An asparagine in a loop of the target, just ahead of a helix, sat at the centre of this binding site, with a proline-rich loop lying alongside. The target was a GntR DNA-binding transcription regulator from Corynebacterium, and the binder was an 82-residue minibinder. All structures and binding effects described here were computed, and none was measured.

Target sequence: MKAMYLVIEPDSPVPIFQQIHDGIVEGILQGRLNHGDLLLPVRKVAVEYGVNPATVKKAYDQLQEEGLVRTEPRSGTVITQPTKPTNEQRGQLRASLRTTVARALAQGFSPEEIHKTIDDLAISVS

Starting binder sequence: NDEDEEELEFKKFEYEQAQEYIRLKRIIDAGGSESALSPAELRRFKILRREFLYKPGIPANATLADLEAERKKLAEEIKKLQ

Predicted structure:
């Protein structure tokens, strides 16, 4: 099992389940959590970070829906990093970006500004 | 049932969190402000408070009486699952 080193900010407007989710995603992106790594069980995260296990489970369920983990009965929750995105993950990306892009265009951003913002973000999270 | 066992474990954990939140809330009320808590206790209290805001039916400004009622309700739910 891998120590996750989550940082929970109680004063943040971001819901705690989302902070847990985002912290695990960051760990995957930064190479601290790799394919085949076993996450702490929900109840152990709940104890370690002082959060409701339902909150932790919600974060783990979202990760599983996104294809970033697989939860096995009795074996636990395992990081999955395929070499290529699945069609389902491509659909998820498209749906999420559509919402963001539509709002940005309505706010008056140009397509060029939107494209540059995405490029800058991809560099900064790497 | 594995689902019933998981629900019981979650309810027991939730009950313990409610007890800790009530304990910290009492310290704050007696001391007149959140400064009555140590920094570690204050961080703990803030996390527990947000967990209660997640729960339907509990207002952000819940009194000690409201919290005790919720703890008692959790105790009854635990009894039903056992």
């Amino acid at each position: 099992m891998k120590a996750m080193y989550l940082v929970i900010e109680p004063d943040s407007p971001v819901p705690i389940f989302q902070q847990i989710h985002d912290g695990i995603v960051e760990g995957i992106l930064q190479g601290r959590l790799n394919h085949g790594d076993l996450l702490l069980p929900v109840r152990k995260v709940a104890v370690e970070y002082g959060v409701n296990p339902a909150t932790v489970k919600k974060a783990y369920d979202q990760l599983q829906e996104e294809g970033l983990v697989r939860t096995e009965p009795r074996s636990g929750t395992v990081i999955t990093q395929p070499t290529k995105p699945t069609n389902e993950q491509r659909g998820q990306l498209r749906a999420s970006l559509r919402t963001t892009v539509a709002r940005a265009l309505a706010q008056g951003f140009s397509p060029e500004e939107i494209h540059k913002t995405i490029d800058d973000l991809a560099i900064s999270v790497s | 049932n594995d689902e019933d066992e998981e629900e019981l474990e979650f309810k027991k954990f939730e009950y313990e969190q409610a007890q800790e939140y009530i304990r910290l809330k009492r310290i704050i009320d007696a001391g007149g402000s959140e400064s009555a808590l140590s920094p570690a206790e204050l961080r703990r209290f803030k996390i527990l408070r947000r967990e209660f805001l997640y729960k339907p039916g509990i207002p952000a400004n819940a009194t000690l009486a409201d919290l005790e009622a919720e703890r008692k309700k959790l105790a009854e739910e635990i009894k039903k699952l056992q």

That asparagine was Asn52. In the starting model, Phe13 on the binder's first helix lay against it, while binder Phe10 covered target Pro53, Ala54 and Lys57. From the binder's second helix, Glu51 reached the Asn52 backbone, and Arg43, Lys46, Ile47 and Arg50 lined the target's proline-rich loop, which ran from Ile8 to Pro15. Each round made one change to the parent sequence, meaning the best design up to that point.

Round 1 changed Arg50 to Asn in the binder's second helix, and predicted affinity increased. The arginine had hydrogen-bonded to the target backbone at Pro10, Ser12 and Val14. Asparagine kept the Ser12 and Val14 bonds, exchanged Pro10 for Ile16, and rested against Pro15 and Ile16. Its short amide can both donate and accept hydrogen bonds, which probably suited this stretch of exposed backbone. Some packing was lost at target Ala46 and Asn52, but binder Ile47 now reached target Ile16, Arg49 paired with target Asp11, and Tyr54 bonded to the target's Pro13 backbone. Asn50 was carried forward.

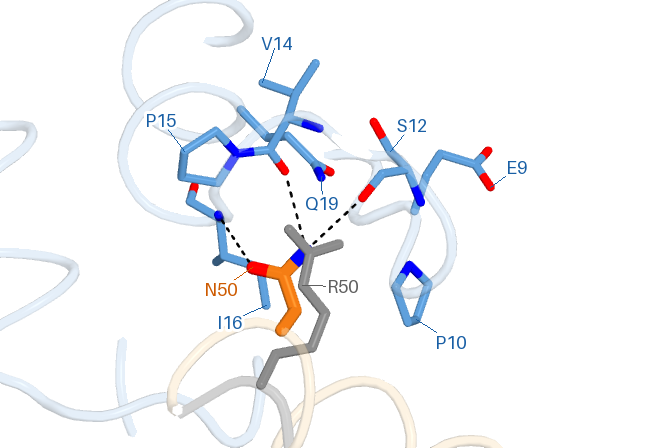
Arg50 to Asn, with the old side chain in gray, the new one in orange, and target residues including Pro10, Ser12, Val14 and Ile16 in blue. These views use one predicted model apiece and draw its polar contacts as dashes; the discussion ignores those that don't recur across predictions.

In round 2, the neighbouring change of binder Glu51 to Arg was predicted to be highly damaging. The glutamate had lain against target Val51 and hydrogen-bonded to Thr55 and the backbone of Asn52. With arginine, the binder could not be placed reliably. A carboxylate suits the hydrogen-bond donors at the start of a helix, and a long, positive side chain presumably could not fill that role.

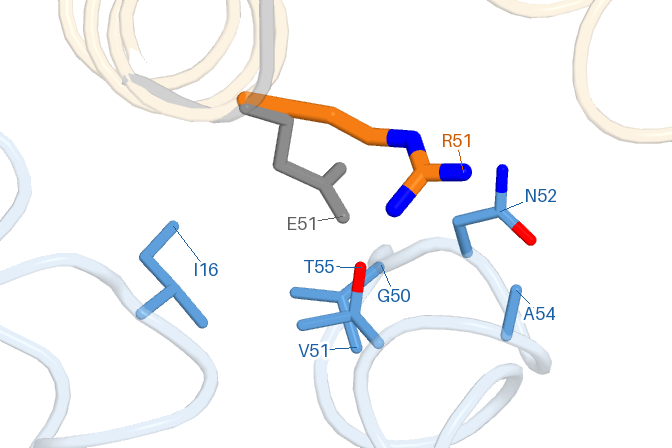
Glu51 to Arg, overlaid on the parent's pose, near target Val51, Asn52 and Thr55.

Round 3 took Glu14 to Gln in the binder's first helix, and the variant was predicted to bind far worse. Glu14 had only grazed target Asn52, yet replacing its charge with a neutral amide left no dependable model of the complex. So faint a contact did not explain the loss.

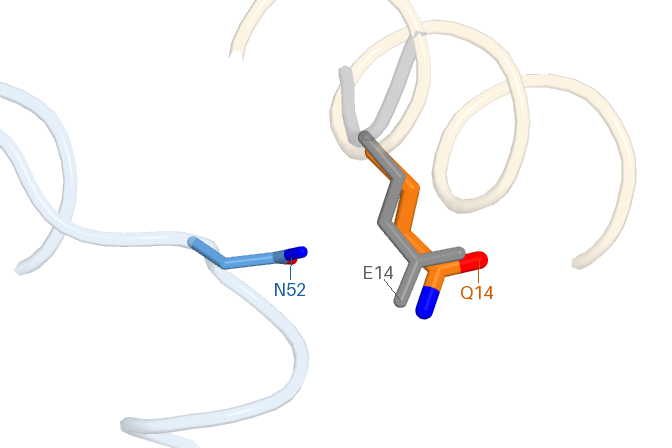
Glu14 to Gln, overlaid on the parent's pose, beside target Asn52.

Changing binder Phe13 to Arg in round 4 was predicted to be neutral. The ring had touched target Val51, Asn52 and Pro53, whereas arginine touched only Pro53. This suggested that the broader aromatic contact was dispensable. With no clear gain, the parent sequence kept Phe13.

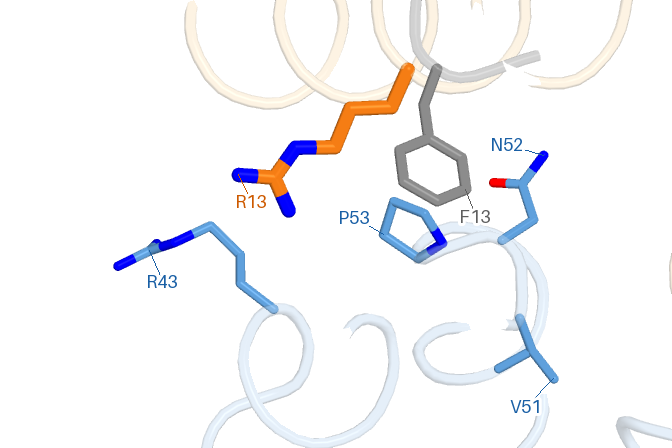
Phe13 to Arg, with target Arg43, Val51, Asn52 and Pro53.

Round 5 changed Leu53 to Arg in the binder's second helix, and predicted affinity increased greatly. Leucine had made no lasting contact with the target. Arginine hydrogen-bonded to the backbone of target Ser12 and leaned on Pro13, so its length and donor-rich tip may have brought the outer part of the loop within reach. Arg53 joined Asn50 in the parent sequence.

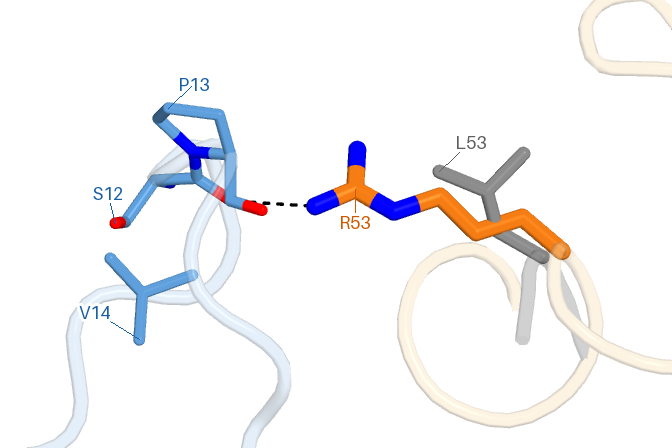
Leu53 to Arg, beside target Ser12, Pro13 and Val14.

With binder Phe13 to Ser, round 6 gave what was expected to be a weaker binder. Serine held on to target Pro53 but gave up Val51 and Asn52. Arginine had been tolerated with the same reduced contact, so the contacts alone did not separate the two, although serine offers much less nonpolar surface than the stem of an arginine.

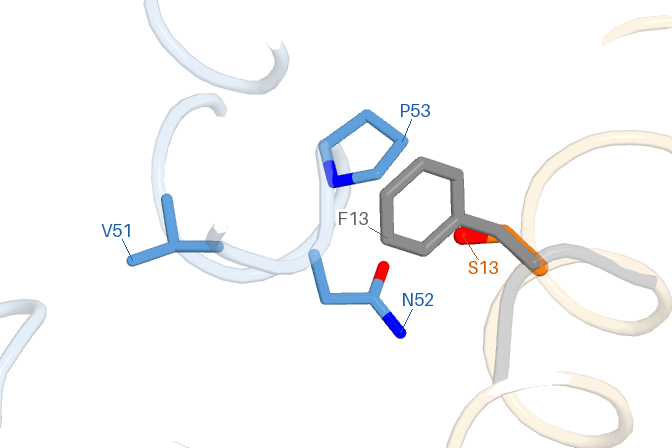
Phe13 to Ser, with target Val51, Asn52 and Pro53.

In round 7, Phe10 to Gln in the binder's first helix was predicted to be strongly deleterious. The ring's packing against target Pro53, Ala54 and Lys57 gave way to a hydrogen bond with Asn52. Binder Glu51 gained contact with Asn52 as well, but Glu6 left target Lys57 and Arg53 lost its bond to target Ser12. A polar contact apparently could not make up for uncovering the nonpolar face of the target helix.

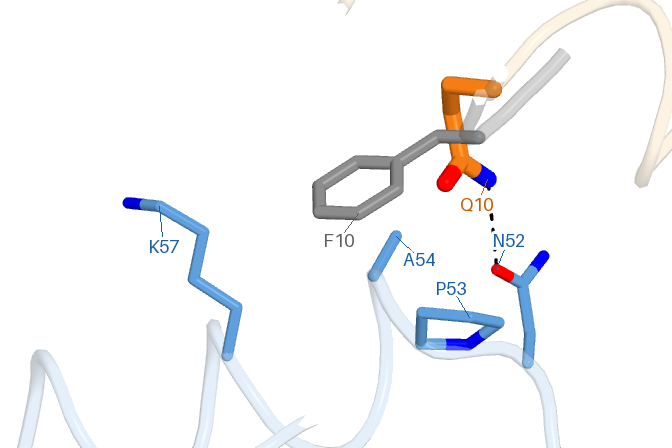
Phe10 to Gln, with target Asn52, Pro53, Ala54 and Lys57.

Round 8 changed binder Glu51 to Asn, and predicted affinity decreased sharply. No trustworthy binding arrangement emerged. Asparagine can form hydrogen bonds, but it is shorter than glutamate and uncharged, and it probably could not reproduce the link to target Thr55 and the Asn52 backbone.

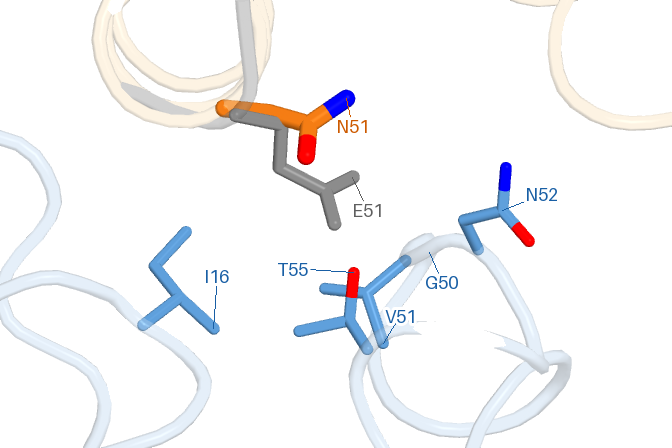
Glu51 to Asn, overlaid on the parent's pose, near target Val51, Asn52 and Thr55.

The variant of round 9, binder Phe13 to Trp, was predicted to bind much worse. Tryptophan still touched target Asn52 and Pro53, though no longer Val51. Binder Glu9 lost its salt bridge to target Arg43, and the binder's own Arg43 came away from target Ile8 and Pro10. Losses on both binder helices suggested that the larger ring had shifted the way the binder sat.

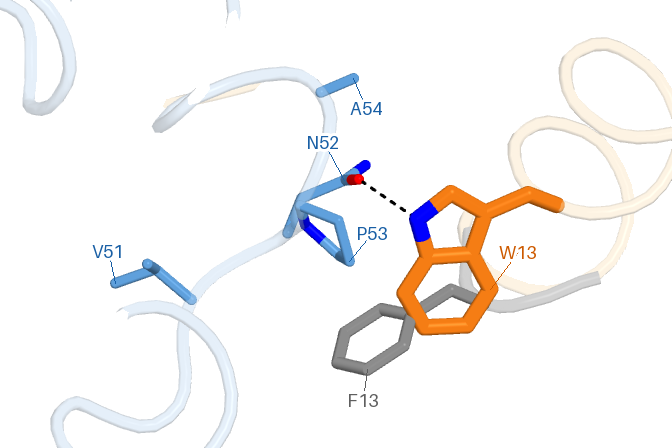
Phe13 to Trp, with target Val51, Asn52, Pro53 and Ala54.

Round 10 took binder Glu51 to Leu, a change predicted to be severely damaging. Again the complex could not be modelled with confidence. Leucine might have supplied packing against target Val51, but its side chain had no way to bond to Asn52 or Thr55. Taken with the arginine and asparagine variants, this pointed to a need for glutamate's carboxylate.

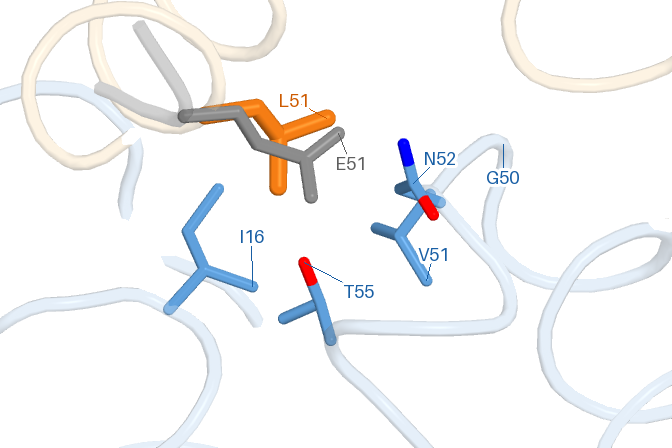
Glu51 to Leu, with target Ile16, Gly50, Val51, Asn52 and Thr55.

In round 11, binder Phe10 to Ser was predicted to be deleterious. Serine only brushed target Asn52 and Ala54, where the ring had covered Pro53, Ala54 and Lys57. Binder Glu6 also lost contact with target Lys57, and Gln17 with target Asn52. The penalty was milder than with glutamine, but both results implied that this patch preferred a large hydrophobic partner.

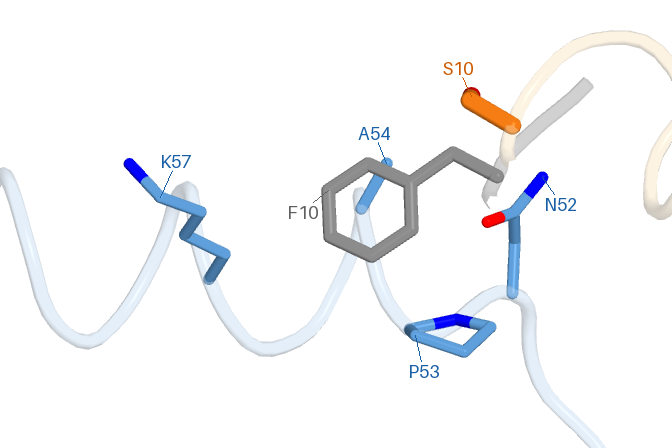
Phe10 to Ser, with target Asn52, Pro53, Ala54 and Lys57.

Round 12 changed binder Phe13 to Val and was predicted to be beneficial. Valine gave up target Val51 but stayed against Asn52 and Pro53, and the backbone of binder Phe10 gained a hydrogen bond to Asn52. A compact nonpolar side chain may have let the first helix settle more closely against the target. Val13 entered the parent sequence alongside Asn50 and Arg53.

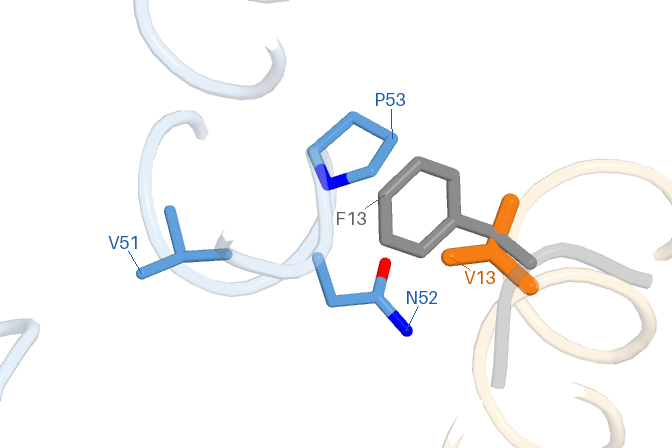
Phe13 to Val, with target Val51, Asn52 and Pro53.

After Ile47 to Phe in the binder's second helix, the round 13 design was expected to be a much weaker binder. Isoleucine had nestled against target Pro10 and Ile16. Phenylalanine touched these and also Ile8 and Val51, while the salt bridge from binder Glu6 to target Arg43 disappeared. The ring may have been too bulky for the space, so that its extra contacts came at the expense of the overall fit.

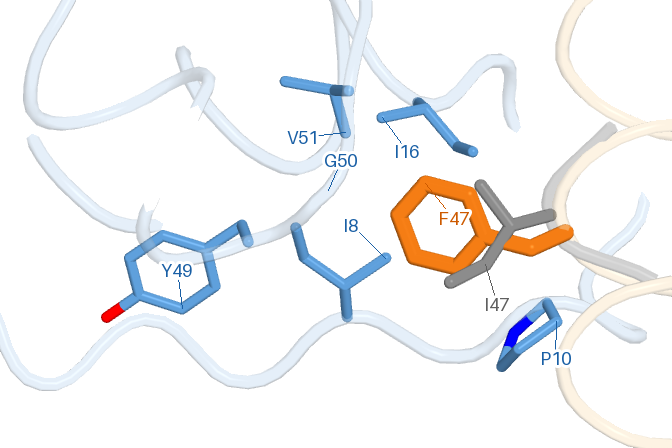
Ile47 to Phe, among target Ile8, Pro10, Ile16 and Val51.

Round 14 changed binder Val13 to Thr, and predicted affinity decreased steeply. Threonine has nearly the shape of valine and touched the same target residues, Asn52 and Pro53, though binder Glu6 lost its salt bridge to target Arg43. Placing a hydroxyl where a methyl had been may have carried a desolvation cost, but the contacts did not account for so large an effect.

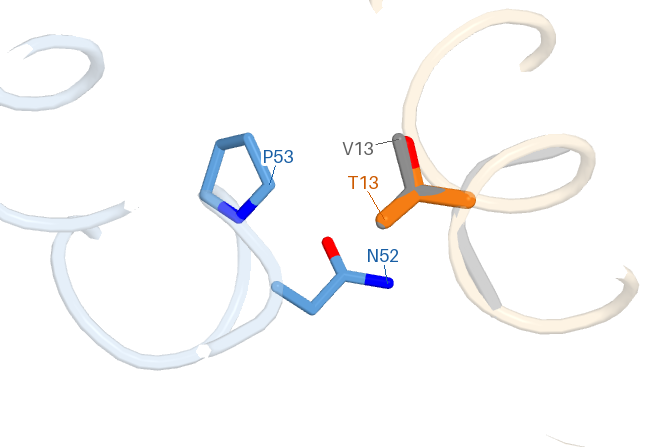
Val13 to Thr, beside target Asn52 and Pro53.

In round 15, binder Asn50 to Phe was predicted to be very damaging. The ring spread over target Pro10, Ser12, Val14, Pro15 and Ile16 but could make none of asparagine's hydrogen bonds to the backbone. Binder Arg44 gained packing against target Gly50, while Ile47 lost target Ile16 and Arg49 lost target Asp11. The likely cost lay in covering polar backbone groups without giving them partners.

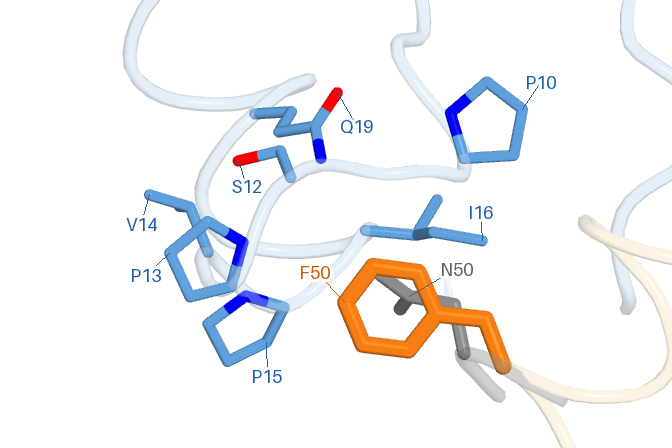
Asn50 to Phe, along target Pro10, Ser12, Val14, Pro15 and Ile16.

Round 16 took binder Ile47 to Arg, and the variant was predicted to bind far worse. Arginine stayed against target Pro10 and bonded to the backbone of Gly50, but it left Ile16. Hydrogen bonds were also lost from binder Phe10, Arg43 and Arg44 to target Asn52, Ile8 and Gly50, respectively. As with phenylalanine, a larger side chain seemed to disturb a spot that isoleucine fitted well.

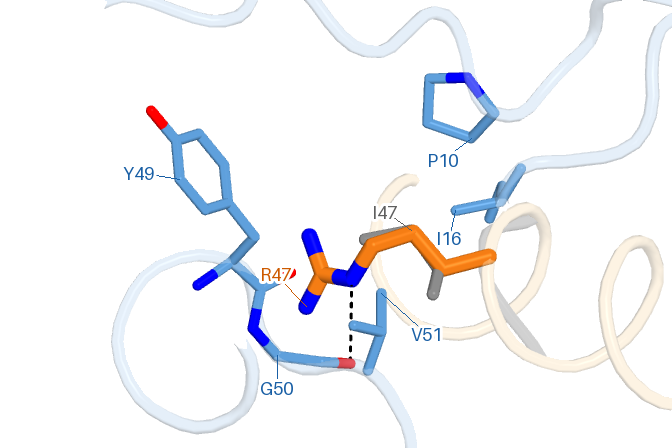
Ile47 to Arg, with target Pro10, Ile16, Tyr49, Gly50 and Val51.

Changing binder Val13 to Asn in round 17 was predicted to be deleterious. Asparagine touched only target Pro53, and both the packing against Asn52 and the bond to it from the binder's Phe10 backbone were gone. Like serine and threonine, it suggested that small polar groups were a poor match here, and the parent sequence kept valine.

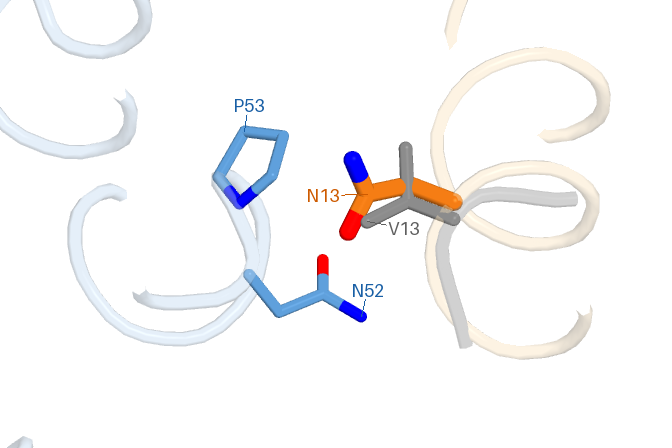
Val13 to Asn, beside target Asn52 and Pro53.

The best design overall was that of round 12, which combined Arg50 to Asn, Leu53 to Arg and Phe13 to Val. It was predicted to bind far better than the start, and its interface was modelled with confidence.

Final binder sequence: NDEDEEELEFKKVEYEQAQEYIRLKRIIDAGGSESALSPAELRRFKILRNEFRYKPGIPANATLADLEAERKKLAEEIKKLQ

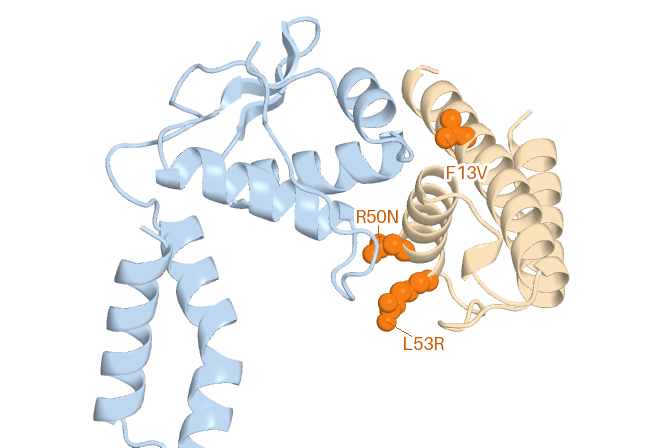
The whole final complex, with the target in pale blue, the binder in pale orange, and the side chains that differ from the start as orange spheres.

Around target Asn52, the predictions favored a binder that paired a charged anchor with well-sized nonpolar side chains. Binder position 51 called for glutamate, bonded to target Thr55 and the Asn52 backbone, and position 10 for a hydrophobic ring over Pro53, Ala54 and Lys57. Position 13 did best with compact, nonpolar valine. Phenylalanine and arginine were workable there, while tryptophan and small polar residues were disfavored. Binder Glu14 was also worth keeping, although its contacts did not show why.

Along the proline-rich loop, the predictions favored hydrogen bonds to the target backbone, notably from asparagine at binder position 50, with a medium-sized aliphatic residue at position 47 against target Pro10 and Ile16. Arginine was strongly preferred to leucine at binder position 53, but its loop contacts were not among those of the final model, so the reason remained uncertain. Binder Lys46 and Arg49 paired with target Asp11, and binder Glu6 and Glu9 with target Arg43, though these positions were never varied. The changes to avoid, by these predictions, were removing the charge at binder positions 14 or 51, putting polar residues at 10, adding bulk at 47, and trading the backbone hydrogen bonds at 50 for broader hydrophobic contact.